# Notebook: a nanobody against an EthD domain-containing protein

The target is an EthD domain-containing protein from Hypocreales, and the binder is a nanobody. Every structure and every outcome below comes from computation; nothing here has been measured in a laboratory.

The site poses a two-sided problem. Much of it is a greasy helical surface built from small or aliphatic residues, which offers little to grip except shape and hydrophobic contact. Beside it lie a glycine- and proline-rich loop, whose polar groups are mostly backbone, and a strand that adds more aliphatic surface. A binder has to cover the grease and also satisfy the polar edge.

Target sequence: MSYVVTVLYPHREGATFDHKYYLDKHMPLVDRHWKPAGLQKWEIVDFDFSADGKAPQFSVAAVLTWKDEESSKAALAGPGGAEIVGDIVKFSSEQPIIIAGRLAATG

Starting binder sequence: QVQLQESGGGLVQAGGSLRLSCAASGSSGGLAFAGWYRQAPGKQREFVAISGLADTYYAGSVKGRFTISRDNAKNTVYLQMNSLEPEDTAVYYCNVFQGFRFYWGQGTQVTVSA

Here is the predicted structure of the unmutated complex.
Amino acid sequence: MSYVVTVLYPHREGATFDHKYYLDKHMPLVDRHWKPAGLQKWEIVDFDFSADGKAPQFSVAAVLTWKDEESSKAALAGPGGAEIVGDIVKFSSEQPIIIAGRLAATG
Amino acid sequence: QVQLQESGGGLVQAGGSLRLSCAASGSSGGLAFAGWYRQAPGKQREFVAISGLADTYYAGSVKGRFTISRDNAKNTVYLQMNSLEPEDTAVYYCNVFQGFRFYWGQGTQVTVSA
Repeated sequence: MSYVVTVLYPHREGATFDHKYYLDKHMPLVDRHWKPAGLQKWEIVDFDFSADGKAPQFSVAAVLTWKDEESSKAALAGPGGAEIVGDIVKFSSEQPIIIAGRLAATG
Repeated sequence: QVQLQESGGGLVQAGGSLRLSCAASGSSGGLAFAGWYRQAPGKQREFVAISGLADTYYAGSVKGRFTISRDNAKNTVYLQMNSLEPEDTAVYYCNVFQGFRFYWGQGTQVTVSA
């Protein structure tokens, strides 16, 4: 059963996010380590809208679809995990919030 | 909630050594990642070293001179800094990942004089 890990970068006054580095450097690093370990796809969302008319609570999300929960946990704890986590400071002033769950349905 | 206490900073002459410690308290489990970052005056915070569950990773500028280690029984991460140079002068910050959240320490000053 597919497992989805969502990585949310908080939006706040003064926060910075380098989109070019993220897509050109960070995500290829993720591909190199985690695609072989069971990462099936990643999708990046740039938030620009909140229904309440205020700035979104998060600026960027990475939606990572894994083969299964076990693969996602092993990959995080496996080779490349330290390098990927250590790279975050290169593109984000904010530490992300991470939530995860089983893919319950698709339409 | 995790609280971090850094120690071991100070003034040292070039070529010297320091050992930084970061003790985590309030944790209900082990640390998944624990690492060190630094910020020199007028510069952006930069990565120094991180210890994951399976491996470690170092910035190129410190590789071979700095060693990260951890004592899981004490929930403490260490940074052994050898062959220190004036460009290593910075505030060093501990950063840990536990319970799906990242925590930062308050920082400890390291000053390396010529």

Numbering runs sequentially along each chain as shown, so binder positions don't follow a standard antibody scheme. In the starting model, binder F33 (CDR1) and I50 (CDR2) cover the target helix around A82 and V85. Binder D55 hydrogen-bonds to the backbone of target G80, and the CDR3 phenylalanines F97, F100 and F102 reach the strand and the neighbouring loop. This design is the first baseline.

## 1. I50V, Y57R and N95T

Flagging I to V at position 50, Y to R at position 57 and N to T at position 95: predicted to be much looser than the baseline. The baseline stays.

In the baseline, I50 sits against target A82, V85 and G86, Y57 lies over A82 and E83, and N95 only grazes Q95. The variant yields no trustworthy placement, so its new contacts can't be read. Valine is smaller than isoleucine and may fill the greasy helix less well, but the three mutations can't be separated. Placing a positive arginine near negative E83 is, at any rate, not enough to rescue the set.

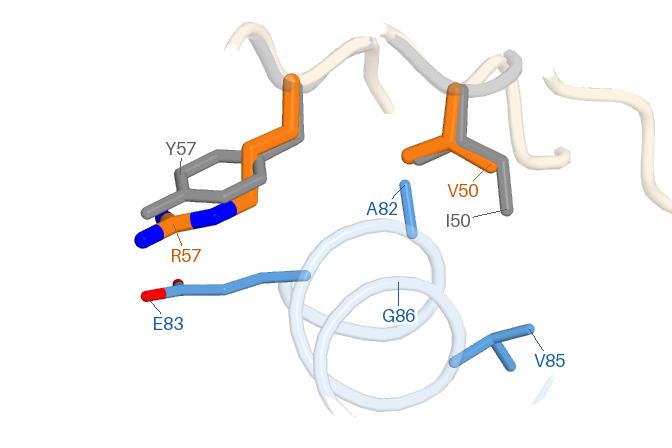
Close-up of I50V and Y57R laid onto the earlier design's pose, with old side chains gray, new ones orange, and target residues A82, E83, V85 and G86 blue. In every panel, a dashed line is a polar contact in that particular model; the discussion ignores those that don't recur across predictions.

## 2. A32I and Y57D

Effect on affinity, A to I at position 32 with Y to D at position 57: predicted beneficial. Both mutations carry forward into the new baseline.

A32, in CDR1, has no steady partner on the target; I32 reaches L76. At position 57, in CDR2, tyrosine touches A82 and E83, while aspartate keeps only E83. Nearby, A54 now meets P79, and D55 adds contact with A82 and a side-chain hydrogen bond to the backbone of E83. These extra contacts plausibly account for the gain, though not for how it divides between the mutations. D57 also sits beside a target residue of like charge, which would not by itself be expected to help.

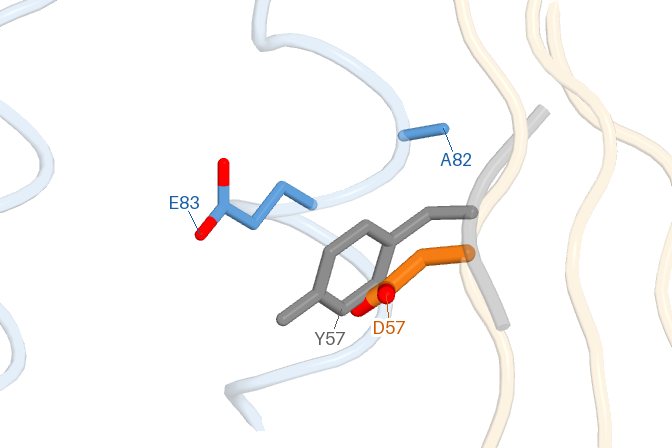
Close-up of Y57D, with target residues A82 and E83 drawn.

## 3. F100Y

F to Y at position 100 appears to improve binding to the target, by prediction. Y100 joins the baseline.

This CDR3 residue lies at the strand side of the site. As phenylalanine it touches target L76 and I98; as tyrosine it keeps I98 but loses L76. The mutation retains the aromatic ring and adds a hydroxyl, yet no new contact appears. The contacts therefore don't explain the improvement, though the change stands alone and the predicted gain belongs to it.

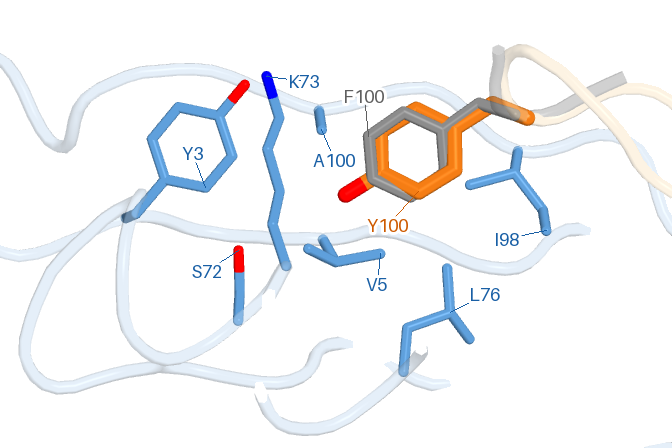
Close-up of F100Y, with target residues Y3, V5, S72, K73, L76, I98 and A100 drawn.

## 4. F33K, G52P and Y100V

Flagging F to K at position 33, G to P at position 52 and Y to V at position 100: probably far looser than the baseline, according to the model. None is kept.

F33 is a broad hydrophobic contact in CDR1, covering target L76, G81, A82 and V85. G52 barely meets A82, and Y100 rests on I98. With all three changed, the model can't settle on a reliable pose. One likely contributor is the lysine, which puts a positive charge where the target offers mainly grease. The proline and the lost tyrosine ring remain possible causes too.

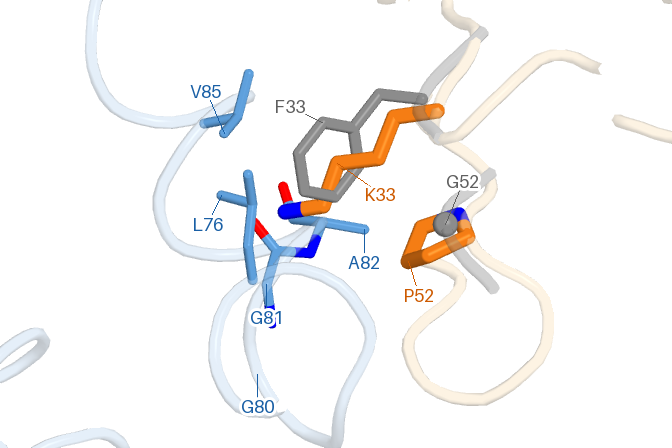
Close-up of F33K and G52P laid onto the earlier design's pose, with target residues L76, G80, G81, A82 and V85 drawn.

## 5. I32E

Effect on affinity, I to E at position 32: none expected. The baseline keeps I32.

Isoleucine makes a hydrophobic contact with target L76, whereas the charged glutamate scarcely touches it. Losing that contact without a predicted penalty suggests that position 32 carries little of the binding, even though the greasy side chain looks like the better chemical match.

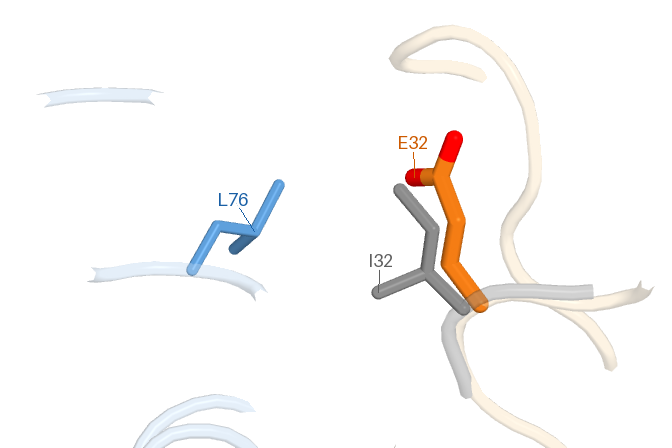
Close-up of I32E, with target residue L76 drawn.

## 6. F97L

F to L at position 97 appears to impair binding to the target severely, by prediction. F97 stays in the baseline.

In CDR3, F97 spans target L76 and I98. Leucine is still hydrophobic but smaller and not aromatic; it loses I98 and only brushes L76. The side-chain hydrogen bond from D55 to the backbone of E83 disappears as well. The likeliest reading is that leucine leaves L76 poorly covered.

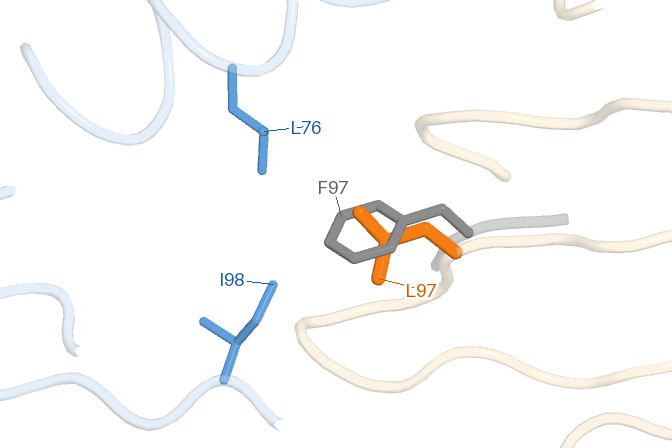
Close-up of F97L, with target residues L76 and I98 drawn.

## 7. D55G and D57P

Flagging D to G at position 55 and D to P at position 57: predicted to be much looser than the baseline. Both aspartates remain.

D55 is the polar anchor of CDR2. Its side chain hydrogen-bonds to the backbone of target G80, A82 and E83, and it also lies against G80 and A82. D57 touches E83, close to that residue's like charge. The variant has no dependable pose. Glycine has no side chain with which to make D55's hydrogen bonds, a probable part of the loss, but the proline was changed at the same time.

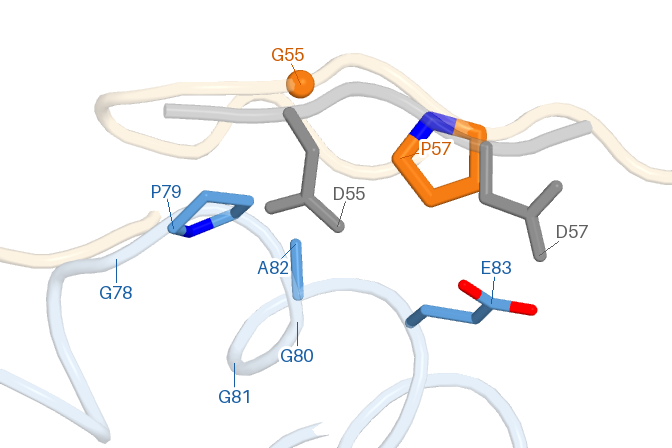
Close-up of D55G and D57P, with target residues G78, P79, G80, G81, A82 and E83 drawn.

## 8. T56I, F97M and R101Q

Effect on affinity, T to I at position 56, F to M at position 97 and R to Q at position 101: predicted beneficial. All three enter the baseline.

Positions 56 and 101 have no steady target contact before or after. M97 keeps L76 but gives up I98, and the D55 hydrogen bond to the backbone of E83 is lost. On contacts alone this looks like a small retreat, so the gain is unexplained and can't be assigned to any one mutation. Methionine does differ from leucine here in holding on to L76.

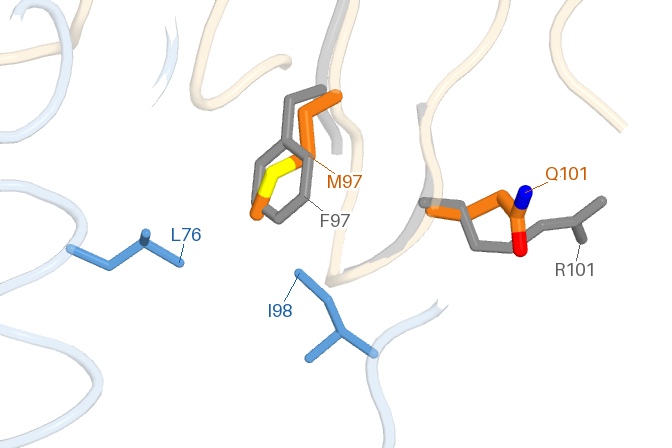
Close-up of F97M and R101Q, with target residues L76 and I98 drawn.

## 9. F33P

F to P at position 33 appears to impair binding to the target, by prediction. F33 is retained.

Proline still meets target L76, A82 and V85 but loses G81. Around it, I32 loses L76, L53 loses A77 and D55 loses P79. There are gains: D55 hydrogen-bonds to the backbone of E83, and Y100 touches V5 and hydrogen-bonds to S72. They don't compensate in the prediction, perhaps because proline is smaller than phenylalanine and covers less of the greasy surface.

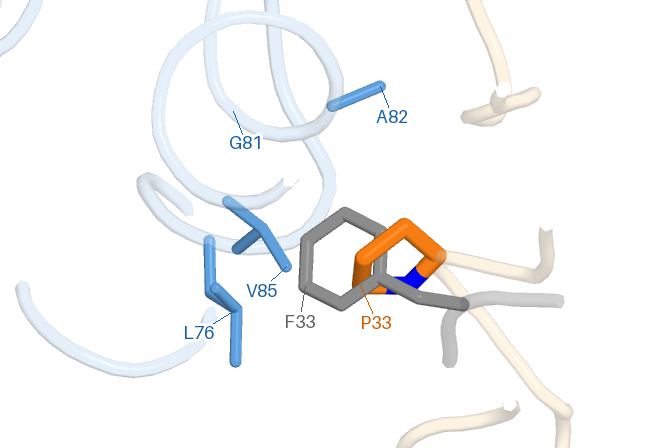
Close-up of F33P, with target residues L76, G81, A82 and V85 drawn.

## 10. L53V, M97F and Y100I

Flagging L to V at position 53, M to F at position 97 and Y to I at position 100: probably looser than the baseline, as modelled. The baseline is unchanged.

V53 keeps L53's contact with target A77. F97 trades L76 for I98. Y100 had touched L76, I98 and A100; I100 instead meets I97 and I99, with a backbone-to-backbone hydrogen bond to I98. A54 gains a similar bond to A77 and D57 reaches A82, while I50 loses G86 and A54 loses P79. Replacing tyrosine removes both ring and hydroxyl, which may hurt, but the three effects are entangled.

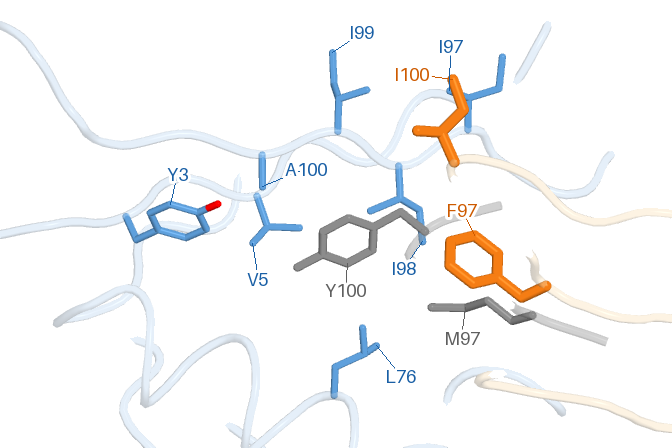
Close-up of M97F and Y100I, with target residues Y3, V5, L76, I97, I98, I99 and A100 drawn.

## 11. D57Y, M97F and Q101R

Effect on affinity, D to Y at position 57, M to F at position 97 and Q to R at position 101: predicted detrimental. The baseline holds.

Y57 still touches target E83, F97 keeps L76 and regains I98, and position 101 remains without a steady contact. The losses are elsewhere: I50 no longer meets G86, and binder N95 loses its hydrogen bond to target Q95. Those losses may explain the result, but no single mutation can be blamed.

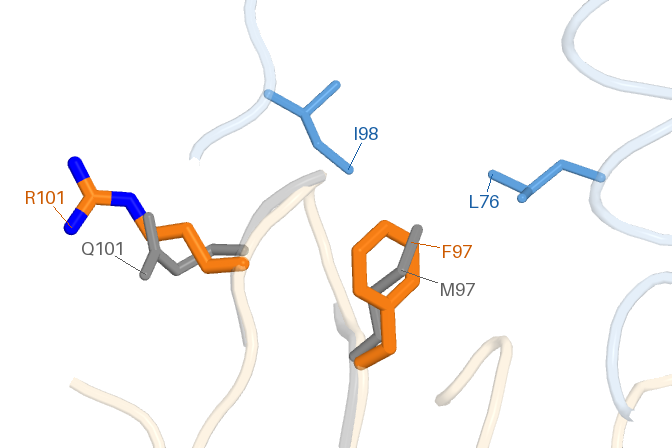
Close-up of M97F and Q101R, with target residues L76 and I98 drawn.

## 12. F33T, D55S and D57Y

F to T at position 33, D to S at position 55 and D to Y at position 57 together appear to impair binding to the target, by prediction. None carries forward.

T33 only grazes target A82 and V85, losing most of phenylalanine's coverage. D55 had hydrogen-bonded to the backbone of G80, G81 and A82; S55 bonds only to that of P79. Y57 retains E83. Y100 gains V5, F102 gains I98 and W104 hydrogen-bonds to Q95, while N95 loses its own bond to Q95. Small, polar threonine is a plausible weak point on this greasy surface, though the serine may contribute too.

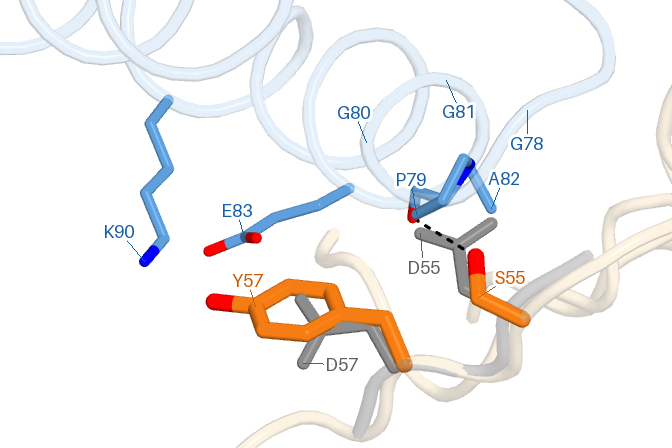
Close-up of D55S and D57Y, with target residues G78, P79, G80, G81, A82, E83 and K90 drawn.

## 13. L53M

Flagging L to M at position 53: predicted to be indistinguishable from the baseline, which keeps L53.

Both side chains rest on target A77. Each is flexible and hydrophobic, so the exchange probably preserves what this CDR2 position offers.

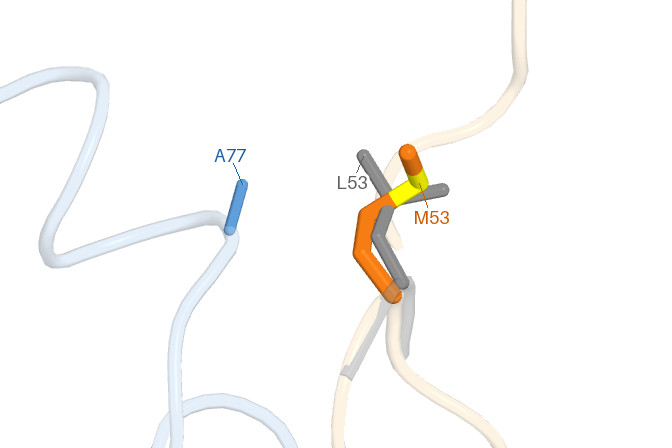
Close-up of L53M, with target residue A77 drawn.

## 14. I50L, Y100F and F102Y

Effect on affinity, I to L at position 50, Y to F at position 100 and F to Y at position 102: predicted strongly detrimental. All three are left out.

L50 keeps target A82 and V85 but loses G86. F100 retains all of Y100's contacts, with L76, I98 and A100. Y102 keeps V85 and Q95 but loses P96. D55 gains a hydrogen bond to the backbone of E83, and D57 reaches A82. These modest changes don't explain so large a drop, and the mutations can't be disentangled.

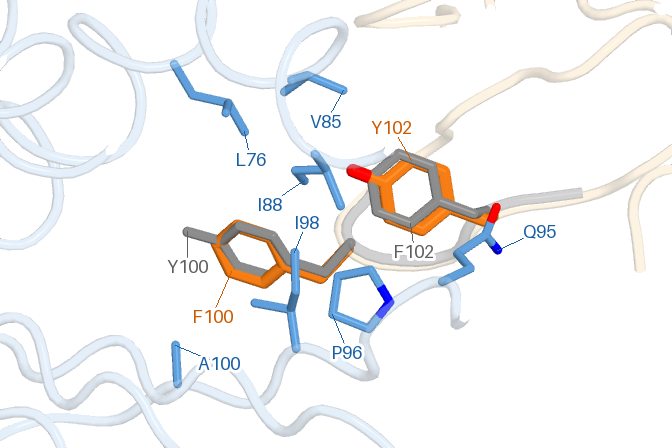
Close-up of Y100F and F102Y, with target residues L76, V85, I88, Q95, P96, I98 and A100 drawn.

## 15. D57P

D to P at position 57 appears to impair binding to the target severely, by prediction. D57 stays.

The whole pose shifts. P57 leaves target E83 and only brushes G86, while F33 loses L76, G81 and A82. F47 and I50 pick up V89, and Q44 hydrogen-bonds to the backbone of E13, without making up the difference. Proline restricts the backbone, which may disturb how CDR2 sits. This mutation alone is enough for a large predicted loss, so the earlier D55G pairing says little about glycine itself.

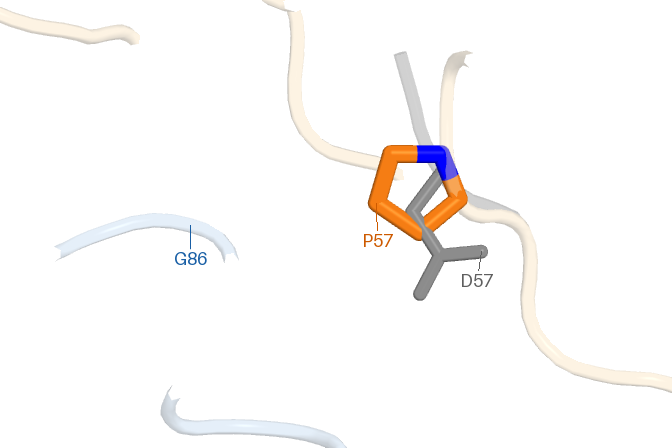
Close-up of D57P, with the old binder laid onto the new pose and target residue G86 drawn.

## 16. I50P

Flagging I to P at position 50: predicted to be far looser than the baseline. I50 remains.

Again the pose moves. I50's contacts with target A82, V85 and G86 vanish, P50 finds no steady partner, and F33 loses L76, G81 and A82. New contacts from I32 to A82, F47 to V89 and M97 to V85 don't offset this. Proline is both smaller and more rigid than isoleucine, a likely reason the central contact fails.

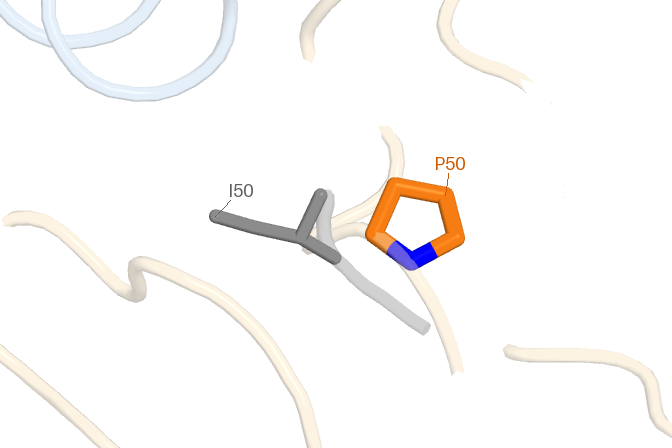
Close-up of I50P, with the old binder laid onto the new pose and no target residue close enough to be drawn.

## The design that stands

The overall best is the baseline set at variant 8, carrying A32I, T56I, Y57D, F97M, F100Y and R101Q. It is predicted to bind far better than the starting design, with a confidently modelled interface.

Final binder sequence: QVQLQESGGGLVQAGGSLRLSCAASGSSGGLIFAGWYRQAPGKQREFVAISGLADIDYAGSVKGRFTISRDNAKNTVYLQMNSLEPEDTAVYYCNVMQGYQFYWGQGTQVTVSA

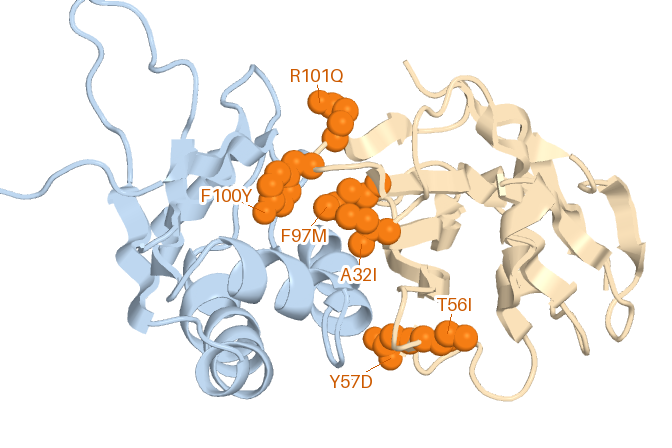
The whole final complex, with the target pale blue, the binder pale orange, and side chains that differ from the start shown as orange spheres.

## What this target wants from a binder

The predictions favor a large aromatic at position 33 and isoleucine at position 50, together covering the target helix from L76 to G86. Proline fails alone at both; lysine or threonine at 33, and valine or leucine at 50, appear only in losing combinations. Position 53 wants a flexible hydrophobic side chain on A77, with leucine and methionine equivalent.

Along the polar loop, aspartate at 55 is favored for its side-chain hydrogen bonds to backbone, though glycine and serine were never tested alone. Aspartate at 57 is also favored despite nearby E83, for reasons the contacts leave open; proline there is clearly to be avoided.

In CDR3, position 97 needs a side chain that holds L76. Leucine does not, while the choice between methionine and phenylalanine is unsettled. Tyrosine beats phenylalanine at 100 in the one direct comparison. F102 covers V85, Q95 and P96, but its replacement was tested only in company. Position 32 is permissive. Above all, the predictions favor keeping the hydrophobic core and the D55 anchor together, and keeping proline out of positions 33, 50 and 57.